# Reshaping an antibody Fv against a Nonomuraea cupin protein

The target is a cupin domain-containing protein from Nonomuraea, possibly just one domain of it. Its site is mostly loops, with a short helix and a few strand residues.

Target sequence: MPIVLSPEDVVSHDTDARRIWRLLTPETCGANLGAVAGLVAYKYRSPADEPPAGQLGEGHARAEFYYVTQGAGVVRTPAERLEIAAGQAFVIEAGIPHTIWSDQPDQPVLTFYVSLK

Starting Fv: VH: DVQLQESGPSLVKPSQTLSLTCSVTGDSITSNHRSWIRKFPGNRLEYMGYVSYSGSTYYNPSLKSRISITRDTSKNQYYLDLNSVTTEDTATYYCANGNFAYWGQGTLVTVSA VL: DIVLTQSPATLSVTPGNSVSLSCRASQSIYNELHWYQQKSHESPRLLIKAASTLMSGIPSRFSGSGSGTDFTLSINSVETEDFGMYFCQQVLTKLSTFGGGTKLEIK

In silico complex, binder last:
Amino acid sequence: MPIVLSPEDVVSHDTDARRIWRLLTPETCGANLGAVAGLVAYKYRSPADEPPAGQLGEGHARAEFYYVTQGAGVVRTPAERLEIAAGQAFVIEAGIPHTIWSDQPDQPVLTFYVSLK
Amino acid sequence: DVQLQESGPSLVKPSQTLSLTCSVTGDSITSNHRSWIRKFPGNRLEYMGYVSYSGSTYYNPSLKSRISITRDTSKNQYYLDLNSVTTEDTATYYCANGNFAYWGQGTLVTVSA
Amino acid sequence: DIVLTQSPATLSVTPGNSVSLSCRASQSIYNELHWYQQKSHESPRLLIKAASTLMSGIPSRFSGSGSGTDFTLSINSVETEDFGMYFCQQVLTKLSTFGGGTKLEIK
Repeated sequence: MPIVLSPEDVVSHDTDARRIWRLLTPETCGANLGAVAGLVAYKYRSPADEPPAGQLGEGHARAEFYYVTQGAGVVRTPAERLEIAAGQAFVIEAGIPHTIWSDQPDQPVLTFYVSLK
Repeated sequence: DVQLQESGPSLVKPSQTLSLTCSVTGDSITSNHRSWIRKFPGNRLEYMGYVSYSGSTYYNPSLKSRISITRDTSKNQYYLDLNSVTTEDTATYYCANGNFAYWGQGTLVTVSA
Repeated sequence: DIVLTQSPATLSVTPGNSVSLSCRASQSIYNELHWYQQKSHESPRLLIKAASTLMSGIPSRFSGSGSGTDFTLSINSVETEDFGMYFCQQVLTKLSTFGGGTKLEIK
């Protein structure tokens, strides 16, 4: 039987930049899960608060896969600044610095992410 | 209104550790990278490093193991420690946001015997 | 390290005239260049981010142009409040670097 989880089933990890629900993990789904997955709500950043290429968040050891479920925002890597919106998917390759934020003052951009082991 | 303010001693003896505090108001220090920059006599600016929104650090290679940048999120403050100072470390020290839109007023630190 | 070279080192101008300040990078930094004004006993004030984007609250007489290695800060009709030091900063890499500055002074 597949395990079915929603945000209400886990404790979120909240920061000033984002709220994270780690839904599919070895703890919730068993030790042989080959990935972790969940939801992230990225908070708004005004244009004045956008980071330059040298000040982006650190890259991850593995590629991360994203699907935008709600809202609109920006993904910034050293090479690109790309607008994203609900219904779109993208990949951040392993090791690539990046930062994601909402471009809408009153709404986060919500993503489903998958990070491989 | 975002404001940053440096504080600490204005005089440090050679071989000691220079320690400064940046107090941030109007913004959480975990919302951005938090940087230290210094300006030497003669108007030369040097980027020293940052502590990231997640707590990882980057340091200017010229400062190597002499520099440490830390933070205390409960006080909304971040810190600069520079070990083994010499008179060549005399400078005005600034804290700044990672987008460089907000800077503290600067604090002059003199290293003198 | 990416070296930024600012010229001229000093620029004397009569208020009302227009000026251009140059910043040249030792390698391409695309558009990842910031411009600052710094007056005596003040912290740097960010004027232009990303080569050409004017910061909120900065007078429209300031503008930035260029990409790659050659960048220009222009001040149209200089006012007396504009005198002071001007710095460029590359923000492409984690090790950010600054130019040596241009002093804008009254003629």

The site centres on target Arg45 to Gly57, with patches around Asp16 and Arg76. Binder residues are marked VH or VL, and numbering runs sequentially along each chain. Every structure and outcome here is computed, not measured. Each step modifies the parent, the best design so far.

## Step 1

What follows from changing VH histidine 33 to phenylalanine? The histidine rests against target Gln55 and hydrogen-bonds to the backbone of Gln55 and Leu56.

The design ranks about the same, so the parent stays. Phenylalanine lies against both residues, and this packing may offset the lost bonds.

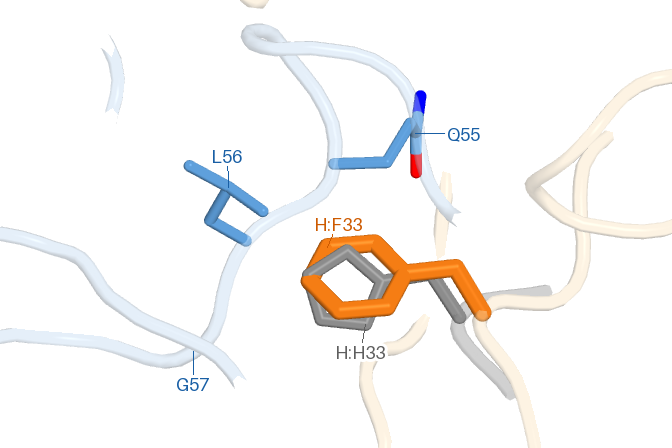
VH histidine 33 (gray) to phenylalanine (orange), with target Gln55, Leu56 and Gly57 (blue). Here and below, any dashes link polar atoms that lie close in one sampled model; a bond that most other predictions lack is treated as absent in the text.

## Step 2

What about VL asparagine 31 to lysine, where the asparagine has no lasting target contact?

The replacement is predicted to be harmless but is not kept. Lysine finds no steady partner either.

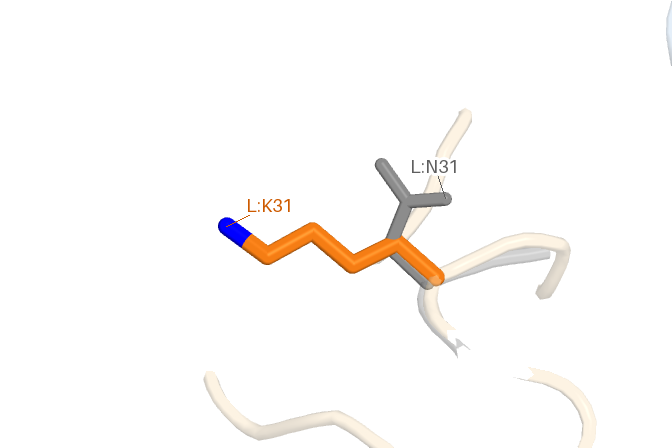
VL asparagine 31 to lysine, with no target residue near enough to draw.

## Step 3

How does VH tyrosine 53 to aspartate fare? The tyrosine leans on target Gly57.

This design ranks better and becomes the parent. Aspartate forms a salt bridge with target Arg18, and pairing charges is probably worth more here than laying a ring against glycine.

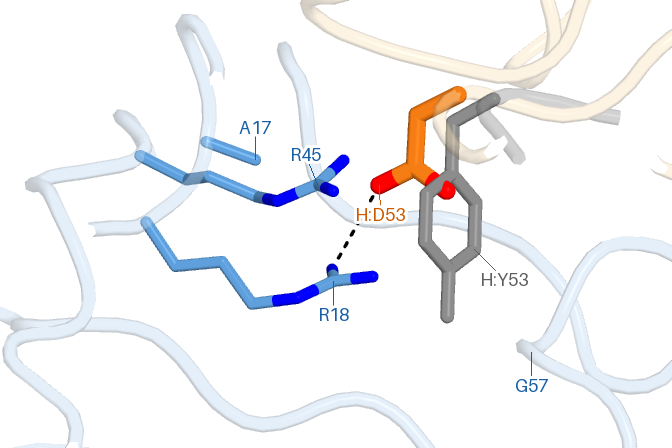
VH tyrosine 53 to aspartate, with target Ala17, Arg18, Arg45 and Gly57.

## Step 4

What happens on changing VL valine 91 to isoleucine? Valine sits against target Pro52, and its backbone hydrogen-bonds to that of Gly54.

The replacement is predicted to destabilize the complex severely and is dropped. No reliable arrangement emerges, so the cause is uncertain, but there may be no room for an extra carbon.

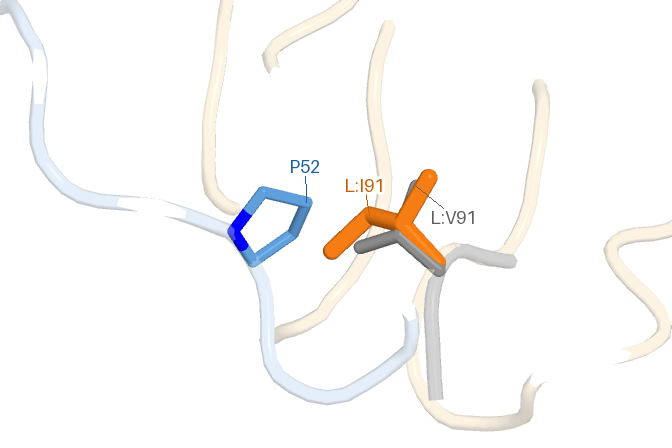
VL valine 91 to isoleucine, with target Pro52.

## Step 5

What does VH asparagine 99 to serine do? Asparagine hydrogen-bonds to the backbone of target Ala48 and presses against Asp49.

Serine is predicted to be advantageous and is carried forward. It makes the same contacts, which leaves the gain unexplained, though a smaller polar group may fit more easily.

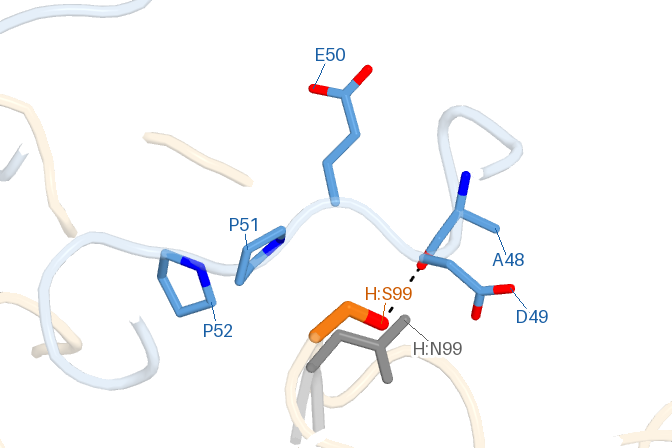
VH asparagine 99 to serine, with target Ala48 through Pro52.

## Step 6

What if VH asparagine 32 to serine, VH tyrosine 50 to isoleucine, VH serine 99 to proline and VL valine 91 to isoleucine come together? On the target, the asparagine grazes Arg45 and Asp49, and the tyrosine Gly54 and Gln55. The serine engages Ala48 and Asp49, and the valine Pro52 and Gly54.

The combination ranks far worse and is discarded, yielding no trustworthy structure. VL Ile91 was very damaging alone and could suffice, so the other replacements cannot be judged.

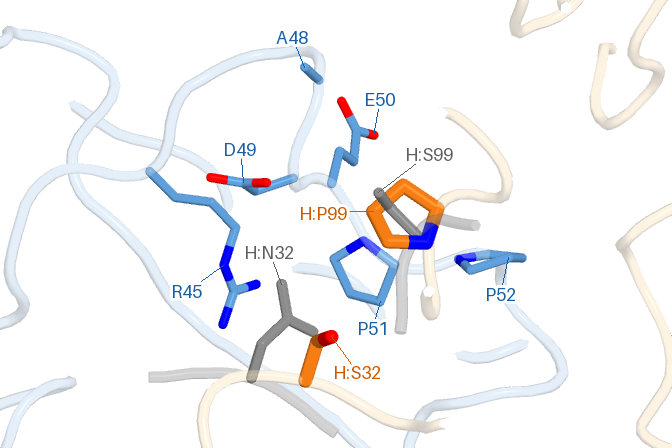
VH serine 99 to proline and VH asparagine 32 to serine, with target Arg45 and Ala48 through Pro52.

## Step 7

How do VH threonine 30 to alanine, VH serine 99 to asparagine, VL glutamate 32 to methionine and VL leucine 92 to phenylalanine fare together? The old residues hydrogen-bond to target Asp16, Ala48, Ala53 and Gly54 respectively, and the glutamate also forms a salt bridge with Arg76.

The set is predicted to be very harmful, and the parent stands. The Fv cannot be placed with confidence. Removing the partners of target Asp16 and Arg76 is a plausible cause, but no replacement can be singled out.

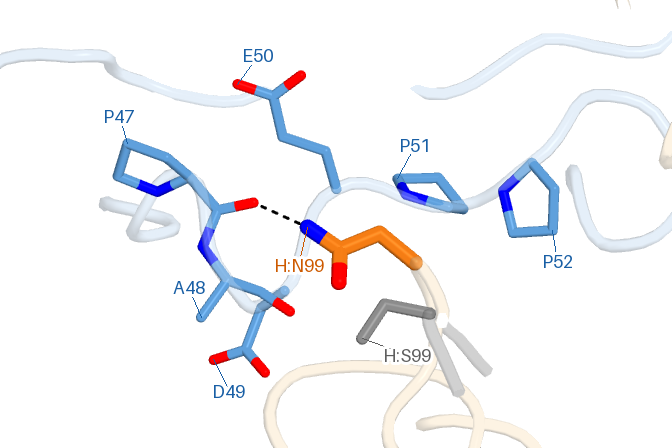
VH serine 99 to asparagine, with target Pro47 through Pro52.

## Step 8

What comes of VL leucine 92 to tryptophan? Leucine shares a backbone hydrogen bond with target Gly54.

The variant ranks far worse and is set aside. Its position on the target is uncertain, but the broad double ring may disturb that backbone pairing.

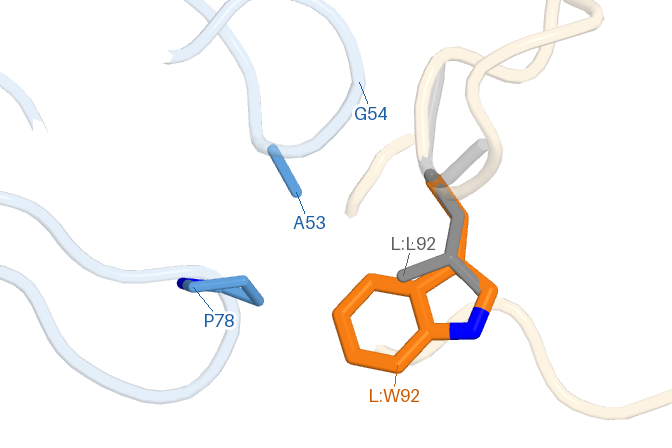
VL leucine 92 to tryptophan, overlaid on the parent's pose, with target Ala53, Gly54 and Pro78.

## Step 9

And VH tyrosine 50 to valine? The tyrosine only brushes target Gly54 and Gln55.

Valine is predicted to be tolerated, without displacing the parent. It skims Gln55, while VH Asn32 and VH Ser99 gain hydrogen bonds to target Asp49. The ring seems dispensable.

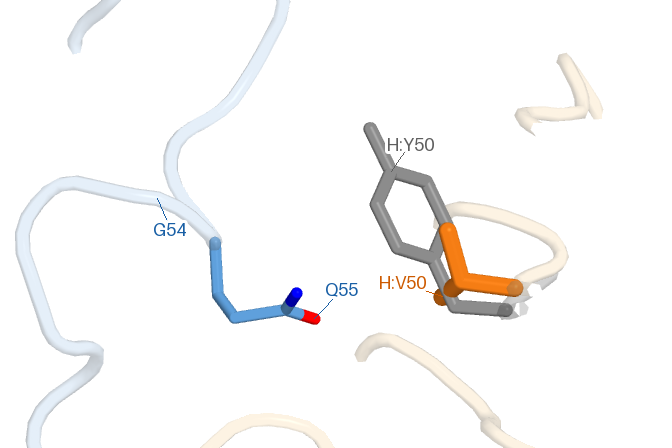
VH tyrosine 50 to valine, with target Gly54 and Gln55.

## Step 10

What is the effect of VL methionine 55 to leucine? Methionine lies against target Ala48.

The ranking hardly moves, and methionine stays. Leucine makes no steady contact, suggesting that this packing contributes little.

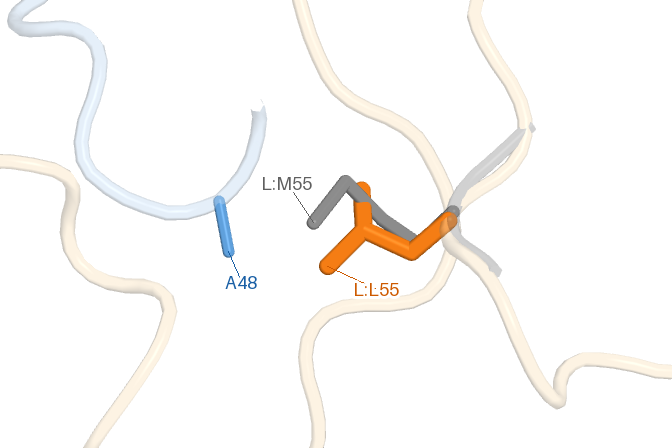
VL methionine 55 to leucine, with target Ala48.

## Step 11

How does VH histidine 33 to tyrosine compare? Histidine hydrogen-bonds to the backbone of target Gln55 and Leu56.

Tyrosine is predicted to be damaging and is not kept. It packs against target Gln55 and bonds to the Gly57 backbone, while the VH Gly98 backbone gains a bond to Gln55. However, VH Tyr47 loses Gln55, and VH Phe100 loses both Pro52 and Gln55. Accommodating the hydroxyl may pull the target loop away from these partners.

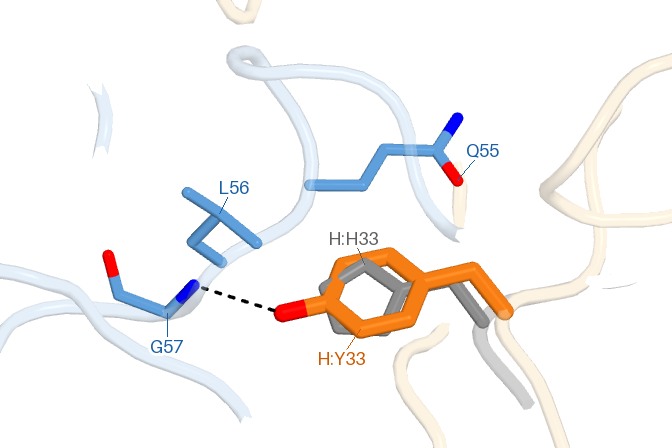
VH histidine 33 to tyrosine, with target Gln55, Leu56 and Gly57.

## Step 12

What does VL leucine 92 to phenylalanine do alone? The leucine backbone pairs with target Gly54.

The design ranks level with the parent, which is retained. The backbone bond survives, so a single ring apparently fits where tryptophan may not. This replacement alone does not explain step 7.

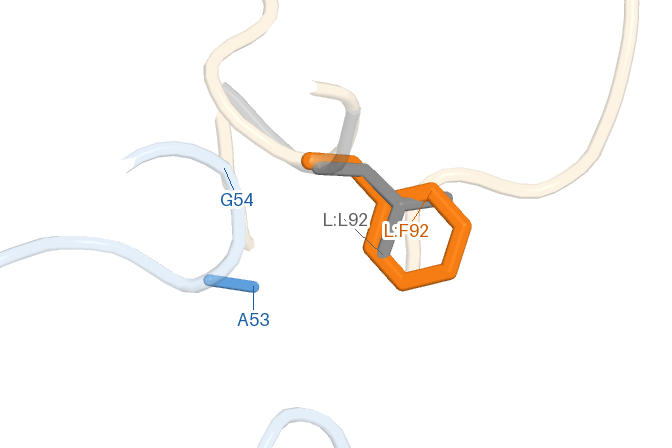
VL leucine 92 to phenylalanine, with target Ala53 and Gly54.

## Step 13

What results from VH glycine 98 to arginine? Glycine makes only faint contact with target Pro52 and Gln55.

Arginine is predicted to destabilize the complex, so glycine remains. The arginine reaches target Pro51, Gln55 and Thr99 but brings its positive charge near Arg45, and VH His33 loses its bond to target Leu56. Repulsion and crowding probably outweigh the added contacts.

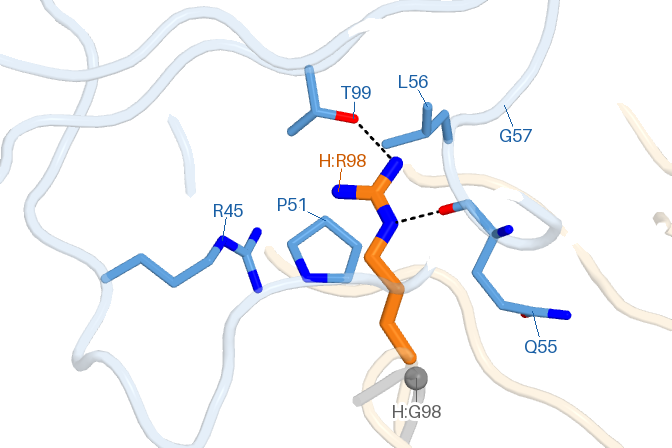
VH glycine 98 to arginine, with target residues including Arg45, Pro51, Gln55 and Thr99.

## Step 14

What about VH tyrosine 50 to asparagine, where the ring just reaches target Gly54 and Gln55?

The ranking is essentially unchanged, and the parent stays. Like valine, asparagine merely grazes Gln55, again suggesting an undemanding position.

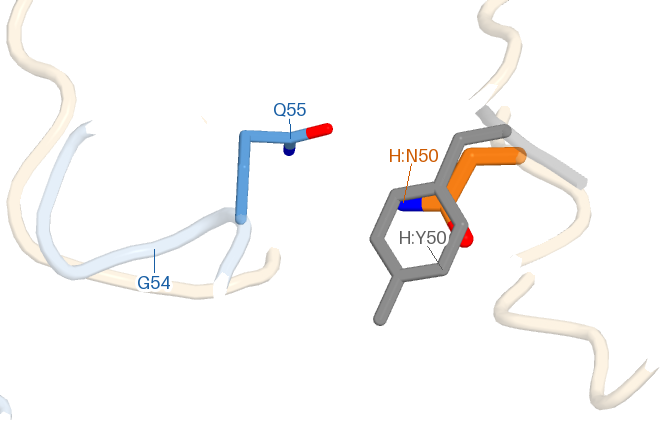
VH tyrosine 50 to asparagine, with target Gly54 and Gln55.

## Step 15

Where does VH alanine 101 to valine lead? Alanine nestles against target Ala48.

Valine is predicted to be harmless but is not adopted. It scarcely meets Ala48, and VH Ser99 loses its bond there. New bonds from VH Asn32 and VH Ser99 to target Asp49 may compensate.

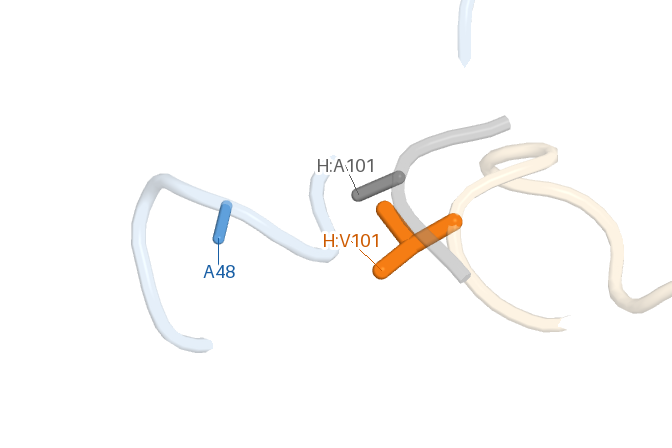
VH alanine 101 to valine, with target Ala48.

## Step 16

What happens when VH histidine 33 to phenylalanine joins VL tyrosine 30 to lysine, VL threonine 93 to serine and VL lysine 94 to proline? The histidine bonds to target Gln55 and Leu56, and the tyrosine has no steady contact. The threonine and lysine brush target Gly54, the lysine also Gln55 and Glu58.

Together they are predicted to stabilize the complex, and all enter the parent. VH Phe33 covers target Gln55, Leu56 and Gly57, and VH Ser35 gains a hydrogen bond to Gln55. VL Lys30 lightly touches target Pro78 and Ala79, while VL Ser93 and VL Pro94 skim Gly54. The target loop may sit more snugly, though phenylalanine alone brought no gain in step 1.

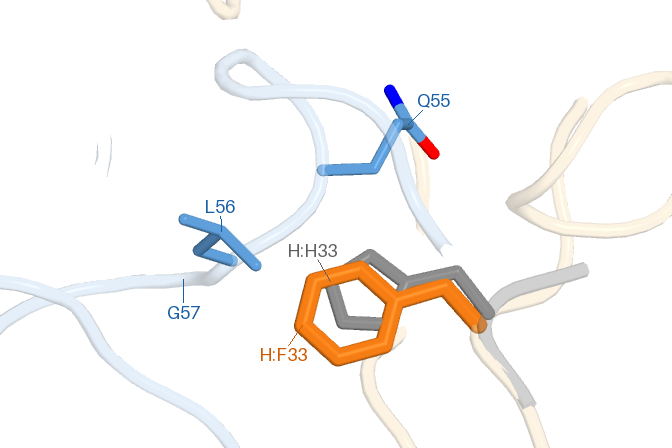
VH histidine 33 to phenylalanine, with target Gln55, Leu56 and Gly57.

## Step 17

What does the reverse replacement, VL proline 94 to lysine, do? Proline only skims target Gly54.

The design ranks worse, so proline stays. Lysine touches Gly54 just as lightly, but VH Ser35 loses its bond to target Gln55, and VH Asp27 nears the like-charged target Asp49. VH Ser31 and VH Asn32 do gain bonds, to target Arg45 and Asp49 respectively. Proline thus appears to help indirectly, perhaps by stiffening its loop.

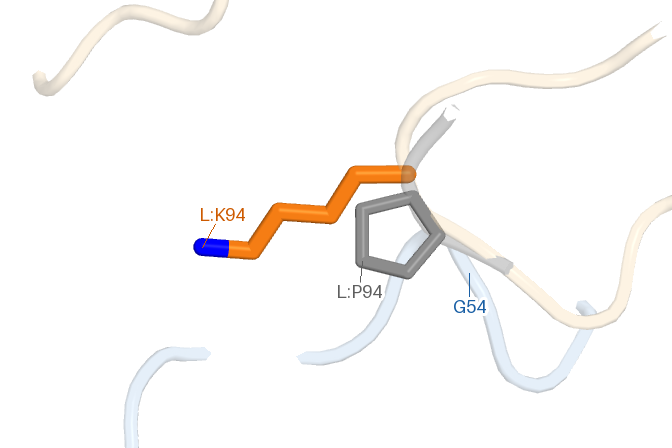
VL proline 94 to lysine, with target Gly54.

## The resulting design

The best design comes from step 16 and ranks far better than the start, with a moderately confident predicted interface. It carries VH Phe33, Asp53 and Ser99, and VL Lys30, Ser93 and Pro94.

Final Fv: VH: DVQLQESGPSLVKPSQTLSLTCSVTGDSITSNFRSWIRKFPGNRLEYMGYVSDSGSTYYNPSLKSRISITRDTSKNQYYLDLNSVTTEDTATYYCANGSFAYWGQGTLVTVSA VL: DIVLTQSPATLSVTPGNSVSLSCRASQSIKNELHWYQQKSHESPRLLIKAASTLMSGIPSRFSGSGSGTDFTLSINSVETEDFGMYFCQQVLSPLSTFGGGTKLEIK

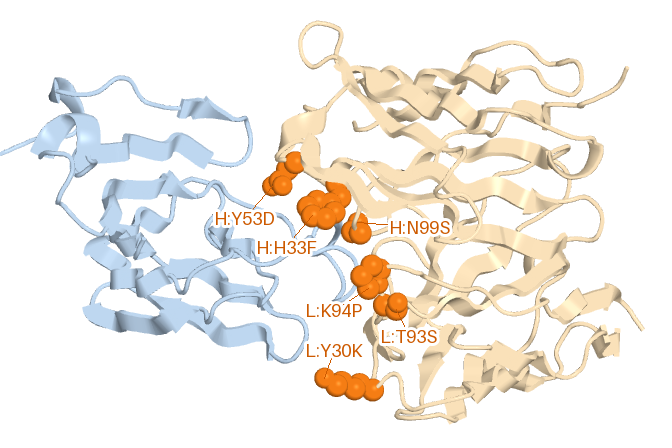
The whole final complex, with the target pale blue, the binder pale orange and side chains that differ from the start as orange spheres.

## What does this target want from a binder?

The predictions favor a close fit around target Pro52 to Gly57. VH Phe33, VH Phe100 and VL Val91 supply nonpolar packing, VH Ser35 and VH Tyr47 hydrogen-bond to target Gln55, and the backbones of VL 91 and 92 pair with target Gly54. Proline is preferred over lysine at VL 94.

Around this core, they favor an acid at VH 53 facing target Arg18 and a small polar residue at VH 99 beside target Ala48. The best design also keeps VL Glu32 opposite target Arg76, and VH Ser28 and VH Thr30 bonded to target Asp16, though none was tested alone. VH 50, VH 101, VL 31 and VL 55 accept the single replacements tried.

The predictions argue against isoleucine at VL 91, tryptophan at VL 92, tyrosine at VH 33, and a bulky positive side chain at VH 98 near target Arg45.